A surface rich in acidic side chains poses a problem of chemistry: a binder must accommodate those charges while also fitting the nonpolar groups and exposed backbone among them. Here that surface belongs to a gamma-glutamylcyclotransferase AIG2-like domain-containing protein from Bacteroidota. The binder is a 65-residue minibinder with three helices and a short C-terminal tail. No experiments stand behind the structures or binding outcomes; all are predictions.

Target sequence: MVHLFSYGTLQKEQVQLETFGRLLEGEKDILTGYTMKMVEITDPEVLRKSNQKYHPILELSGDSSDEVEGMLFEVTEEEILRADEYEVDDYKRIETVFKSGKKGFIYVAK

Starting binder, the first running best: NKELERKIKEAREILDLLVYLVKEKGVSFSIAFDIFKDFLSKYLSPEIAKKFLNKFKYATGHLPV

Structure prediction before any mutation:
């Protein structure tokens, strides 16, 4: 089991079920040194189909007083590899230590 | 040229269908993703296939964030 930090849609139980086939177990945690931005979806084909015009992305700020609240979920190594297949090109996966002291993965801006 | 345009049109139609099935009919995102990825890899160049997979991910809202 590894940890995956969610600051967006993966926190929704419906998304967990549709993506991983199970509800995820996790606890609140905080990422420091990042700020959250909302990126507008501009592709007309996507906008026509999507319920959302924006998606969140984390950018490194360099200021440890910047905090992002989220959920640190327990996932399998197989599940993290599947999540890599589902991320879009705007993200990269990194490993870091959260405010709780727990180690885990997160998708942030490339 | 005309053959590529036909293939892109067909991929767009399949994209529309798979998004509908996931969002409206309860088809598993992970199953639909695997089907689409397999189809695209056999039908279009890697560059174009990647663009269609990104459209599918955004349209269904299943980003791992």

Substitutions are always in the binder, and carry forward only when a design becomes the running best.

## Design 1: Tyr43→Arg/Val65→Gln

The Tyr43→Arg/Val65→Gln variant's affinity is estimated to be close to that of the running best. Position 43, in helix 2, makes no lasting target contact with either side chain. At the tail's tip, Gln65 keeps valine's backbone hydrogen bonds to target Ser6, Gly8, Thr9 and Leu10, and trades contact with target Pro56 for a hydrogen bond to target Tyr91.

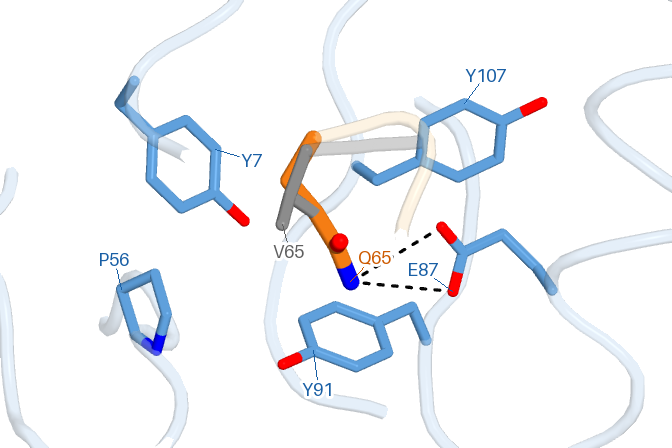
Val65→Gln, with the old side chain gray, the new one orange, and target residues including Tyr7, Pro56 and Tyr91 blue. The close-ups each come from a single predicted structure, whose polar contacts are dashed; the text goes by what most predictions agree on, which may be fewer bonds.

## Design 2: Lys57→Tyr

With Lys57→Tyr, the binder is predicted to hold the target less firmly. This helix 3 lysine hydrogen-bonds to the backbone of target Glu85 and Glu87. Tyrosine still lies against target Tyr86 and Val88 but bonds only to the Tyr86 backbone, suggesting that an ammonium group suits these carbonyls better than a hydroxyl.

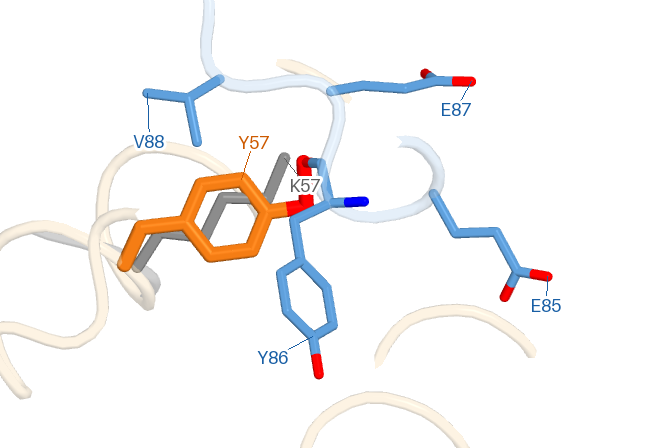
Lys57→Tyr beside target Glu85, Tyr86, Glu87 and Val88.

## Design 3: Tyr58→Leu/Ala59→Tyr

Tyr58→Leu/Ala59→Tyr impairs predicted binding. In helix 3, Leu58 retains contact with target Val46 and Val88 but gives up target Ile41 and the hydrogen bonds to target His55 and Asp90. Tyr59 extends alanine's contact with target Lys49 to Glu45 and Val46. This design alone cannot separate the two effects.

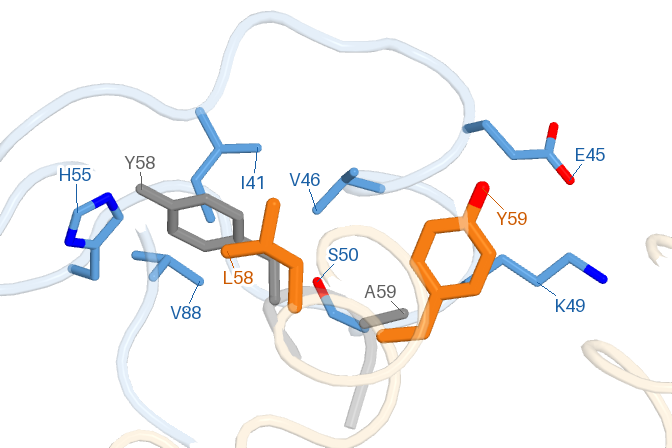
Tyr58→Leu/Ala59→Tyr among target Ile41, Val46, Lys49, His55 and Val88.

## Design 4: Lys7→Arg

The Lys7→Arg variant's estimated affinity is about that of the running best. This helix 1 substitution preserves the positive charge, and neither side chain consistently reaches the target.

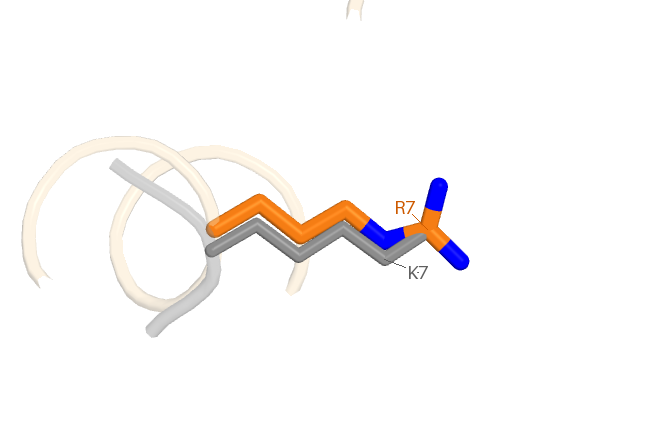
Lys7→Arg, with no target residue near enough to draw.

## Design 5: Ser28→Arg/Phe29→Met

With Ser28→Arg/Phe29→Met, the binder is expected to hold on about as firmly. Arg28, in the loop before helix 2, rests against target Glu18, which serine only grazes. Met29 covers target Glu18 and Tyr86 as phenylalanine does, so a flexible hydrophobic chain seems an adequate replacement in this pairing.

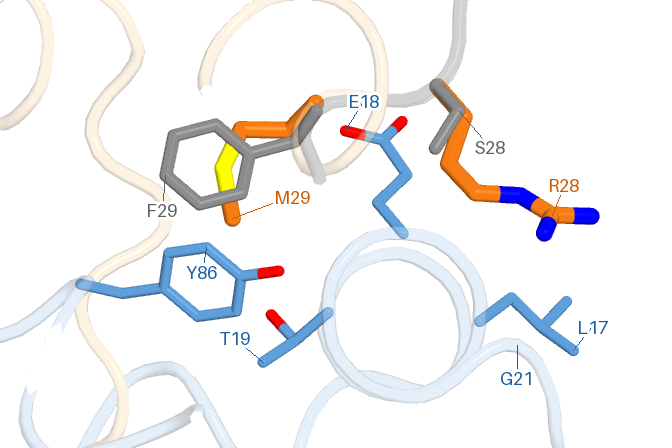
Ser28→Arg/Phe29→Met near target Glu18, Thr19 and Tyr86.

## Design 6: Val19→Pro/Ala59→Met

Val19→Pro/Ala59→Met hardly moves predicted binding. Pro19, in helix 1, loses valine's contact with target Lys49, while Met59 keeps alanine's contact with that lysine and adds target Glu45 and Val46. The changes may offset each other, or both may matter little.

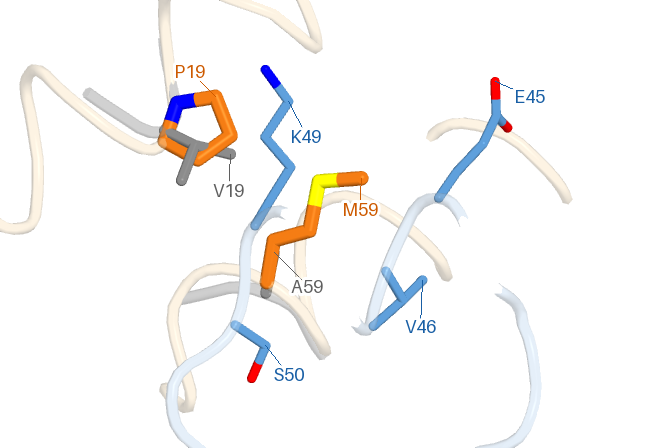
Val19→Pro/Ala59→Met near target Glu45, Val46 and Lys49.

## Design 7: Arg12→Gln

The Arg12→Gln variant's computed affinity stays near that of the running best. Arg12, in helix 1, forms a salt bridge with target Glu45, whereas glutamine only brushes it. The bridge appears dispensable, perhaps because water competes well for both charges.

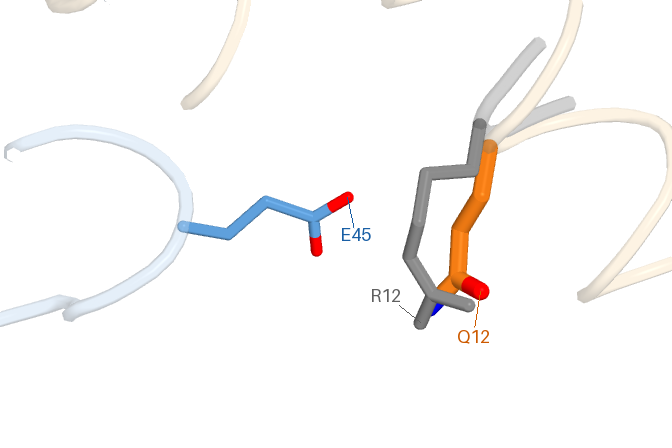
Arg12→Gln beside target Glu45.

## Design 8: Lys23→Asp/Lys57→Phe

With Lys23→Asp/Lys57→Phe, the modelled binder holds the target less firmly. The short Asp23, in helix 1, loses hydrogen bonds to target Asn51 and the target Lys49 backbone. Phe57 lies along target Tyr86, Glu87 and Val88, but its ring cannot replace lysine's hydrogen bonds. This echoes design 2, although either substitution could contribute.

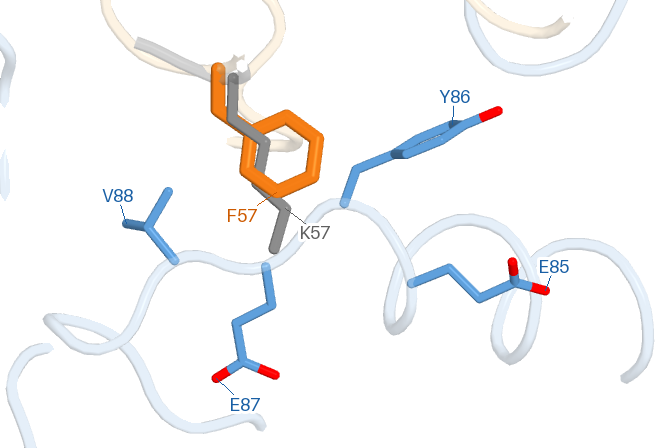
Lys57→Phe beside target Glu85, Tyr86, Glu87 and Val88.

## Design 9: Ser28→Lys/Tyr58→Leu

Ser28→Lys/Tyr58→Leu improves predicted binding and becomes the running best. Lys28 only skims target Leu17 and Glu18, though its charge may suit the glutamate, and binder Ser30 gains a hydrogen bond to that residue's backbone. Leu58 again keeps only target Val46 and Val88 from tyrosine's partners. The contacts do not clearly explain the gain, and neither substitution is tested alone.

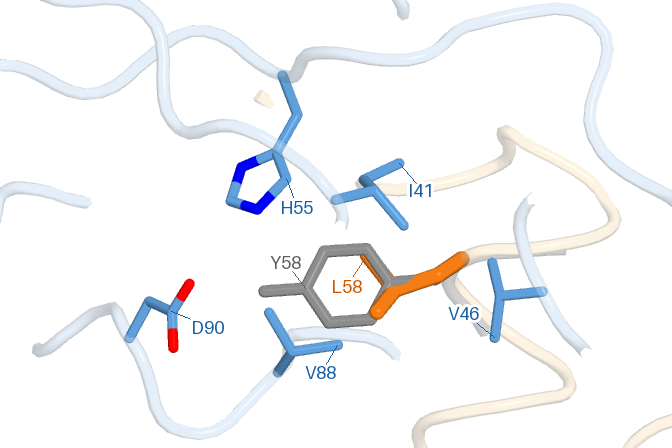
Tyr58→Leu among target Ile41, Val46, His55, Val88 and Asp90.

## Design 10: Arg12→Glu/Val65→Gln

The Arg12→Glu/Val65→Gln variant's affinity is estimated to be far lower than that of the running best. The complex cannot be modelled reliably, so its contacts are unknown. Glutamine was tolerated at each position in the starting binder, which makes repulsion between binder Glu12 and target Glu45 a plausible but unproven cause.

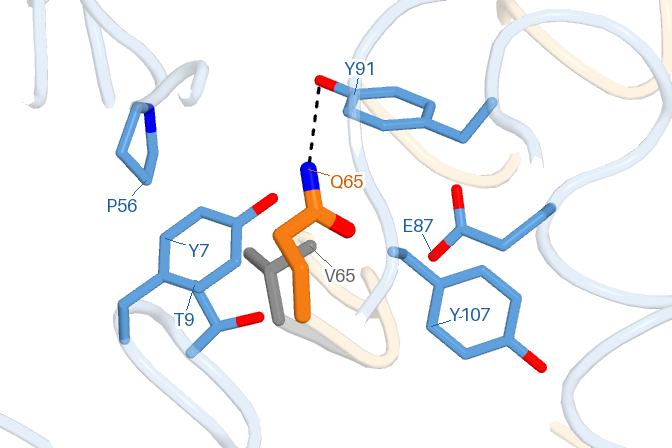
Val65→Gln with target Tyr7, Pro56, Glu87 and Tyr91.

## Design 11: Leu58→Ala

With Leu58→Ala, the binder is predicted to hold the target far less firmly. Alanine still touches target Val46 but no longer reaches target Val88. A methyl group is probably too small to fill the space between these valines.

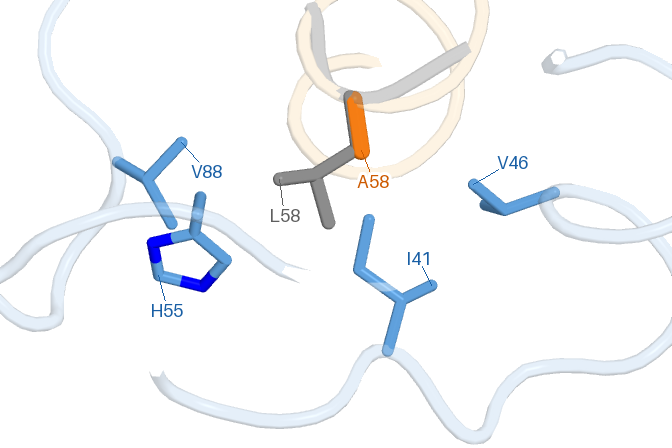
Leu58→Ala among target Ile41, Val46, His55 and Val88.

## Design 12: Asp16→His/Leu58→Met

Asp16→His/Leu58→Met weakens computed binding. His16, in helix 1, stays against target Lys49 but loses aspartate's salt bridge to it. Met58 adds target Ile41 and His55 to leucine's contacts. The cost could lie in the missing charge or in methionine's flexibility.

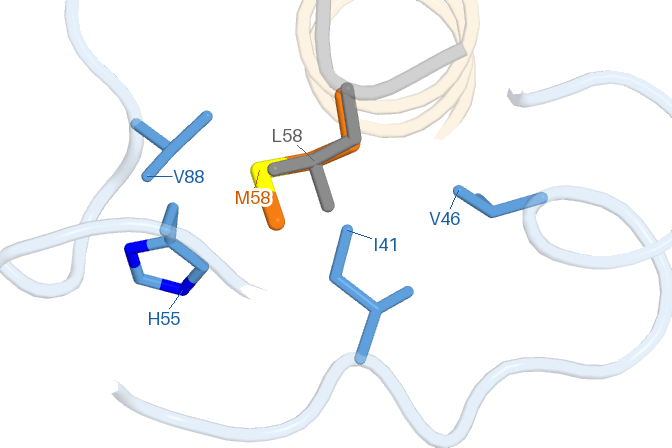
Leu58→Met among target Ile41, Val46, His55 and Val88.

## Design 13: Val19→Ile

The Val19→Ile variant's estimated affinity falls below that of the running best. Both side chains lean on target Lys49. Binder Lys23 loses its hydrogen bond to target Asn51, but the contacts give no firm reason why the extra carbon hurts.

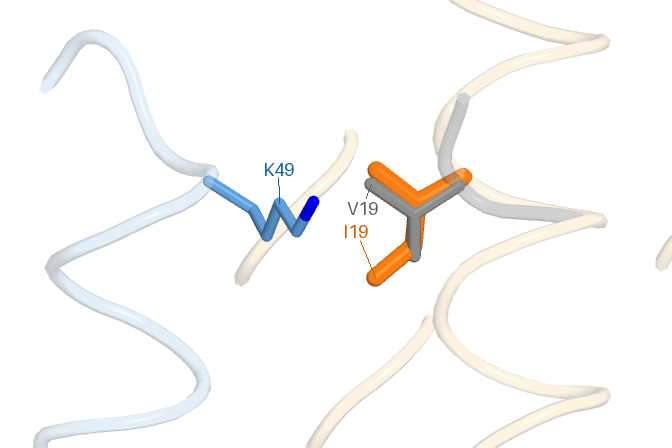
Val19→Ile beside target Lys49.

## Design 14: Asp16→Glu/Val65→Leu

With Asp16→Glu/Val65→Leu, the binder's predicted hold is far weaker. Glu16 keeps the salt bridge to target Lys49 and adds one to target Arg48. Leu65 leaves target Tyr7 and Tyr91 for Ala83 and Glu87, losing the backbone hydrogen bonds to target Gly8, Thr9 and Leu10. The displaced tip is the likelier cause, though binder Lys37 and Lys50 also lose salt bridges.

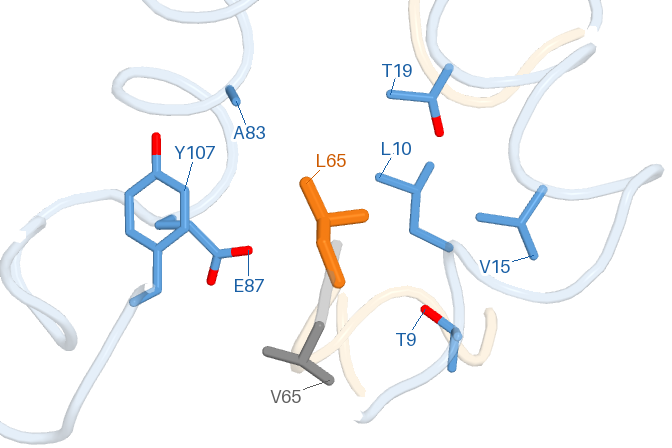
Val65→Leu near target Thr9, Leu10, Ala83 and Glu87.

## Design 15: Pro64→Gln

Pro64→Gln impairs modelled binding. In the tail, proline sits against target Ala83, Tyr86 and Glu87. Glutamine keeps the first two contacts, reaches target Tyr107 and hydrogen-bonds through its backbone to target Glu87. Since contacts remain plentiful, proline's advantage may be that its ring restricts the tail's shape.

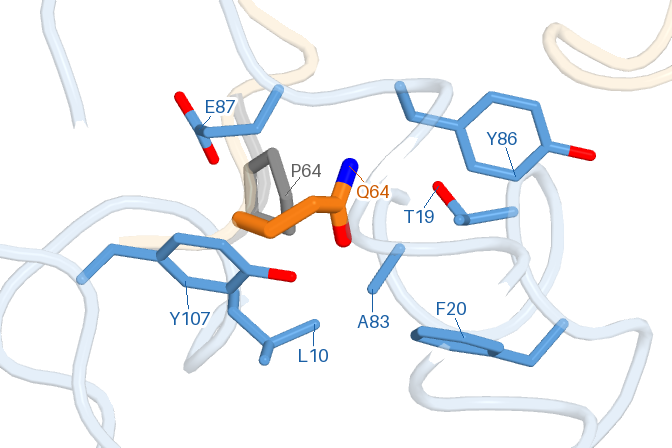
Pro64→Gln among target Ala83, Tyr86, Glu87 and Tyr107.

## Design 16: Val19→Leu/Lys50→Thr

The Val19→Leu/Lys50→Thr variant's affinity is computed to be close to that of the running best. Leu19 maintains contact with target Lys49, while Thr50, in helix 3, gives up a salt bridge to target Asp89. Binder Lys23 again loses its bond to target Asn51, so that loss alone is unlikely to explain design 13.

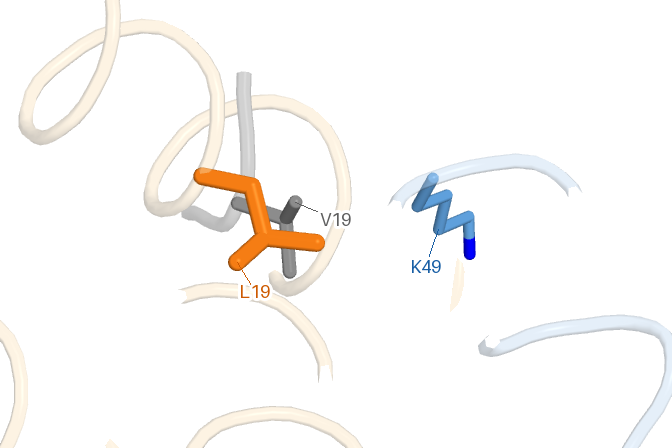
Val19→Leu beside target Lys49.

## Design 17: His62→Tyr

With His62→Tyr, the binder is predicted to hold the target more firmly, and this becomes the running best. Both rings, in the tail, rest on target Val15 and Glu18, but tyrosine hydrogen-bonds to target Gln14 instead of Glu18. Its longer reach may seat this region better, as binder Phe29 also gains contact with target Thr19 and a backbone hydrogen bond to target Glu18.

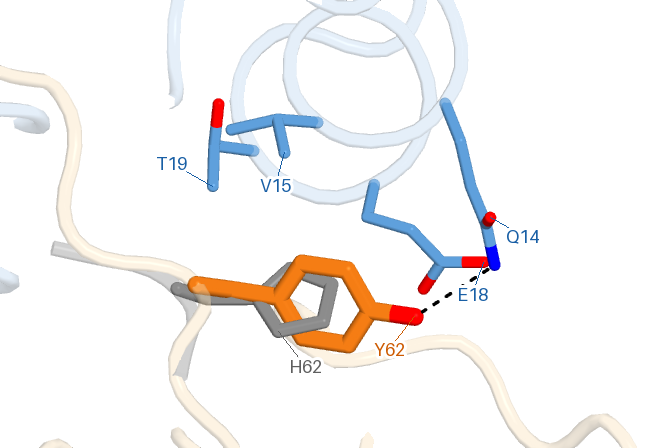
His62→Tyr beside target Gln14, Val15, Glu18 and Thr19.

## Design 18: Phe29→His

Phe29→His reduces expected binding. Histidine preserves the contacts with target Glu18 and Tyr86 but loses target Thr19, and binder Lys28 and Ser30 lose contacts with target Glu18. The smaller, more polar ring probably covers this patch less well.

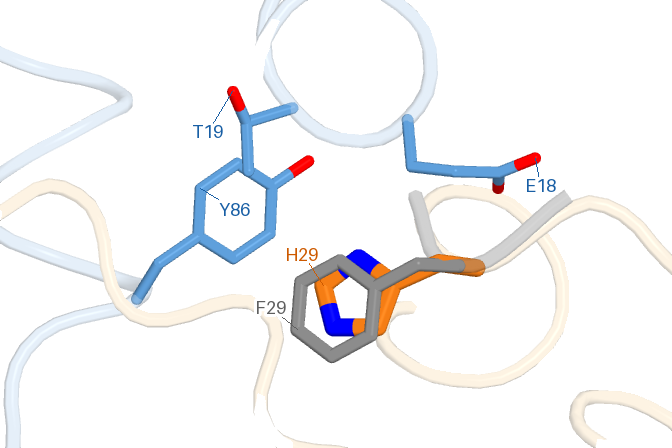
Phe29→His beside target Glu18, Thr19 and Tyr86.

## Design 19: Ser41→Glu/Val65→His

The Ser41→Glu/Val65→His variant's affinity is estimated to be higher than that of the running best, which it replaces. Position 41, in helix 2, has no stable target contact before or after. His65 stays against target Tyr7 and Tyr91, adds packing with target Pro56 and Glu87, and makes a side-chain hydrogen bond to that glutamate. Its backbone bonds persist, except to target Leu10. This points toward histidine, although a contribution from Glu41 cannot be excluded.

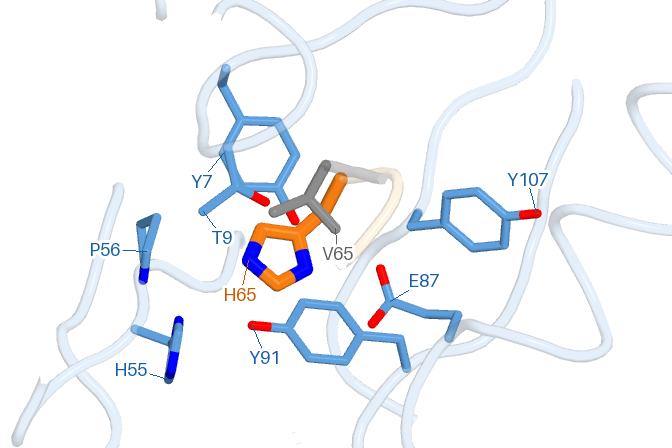
Val65→His among target Tyr7, Pro56, Glu87 and Tyr91.

The best design overall carries Ser28→Lys/Ser41→Glu/Tyr58→Leu/His62→Tyr/Val65→His. It is predicted to bind far better than the starting binder, and its interface is modelled with confidence.

Final sequence: NKELERKIKEAREILDLLVYLVKEKGVKFSIAFDIFKDFLEKYLSPEIAKKFLNKFKLATGYLPH

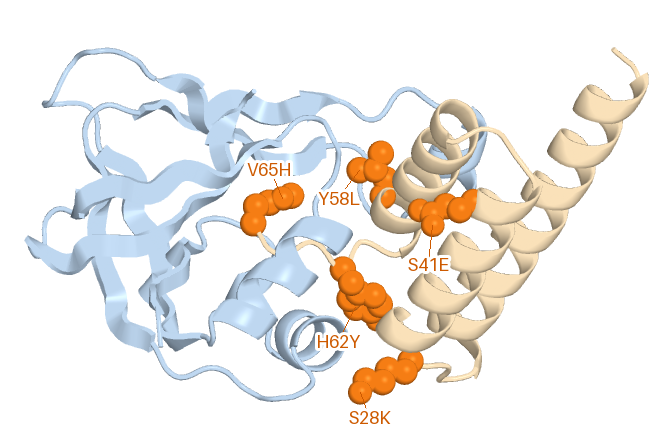
The whole final complex, with the target pale blue, the binder pale orange and the substituted side chains as orange spheres.

Against this target, the predictions favor a binder tail whose backbone bonds to target Ser6, Gly8 and Thr9, with tyrosine at 62 reaching target Gln14 and proline at 64. Position 65 should stay against target Tyr7 and Tyr91, as valine and histidine do and leucine does not. On the helices, they favor a substantial hydrophobic side chain at 29, leucine at 58 against target Val88, and lysine at 57 bonding to the backbone of target Glu85 and Glu87.

The salt bridges from binder positions 12 and 50 appear optional, although an acid at 12, facing target Glu45, looks risky. The predictions argue against alanine at 58, aromatic rings at 57, histidine at 29, isoleucine at 19 and glutamine at 64.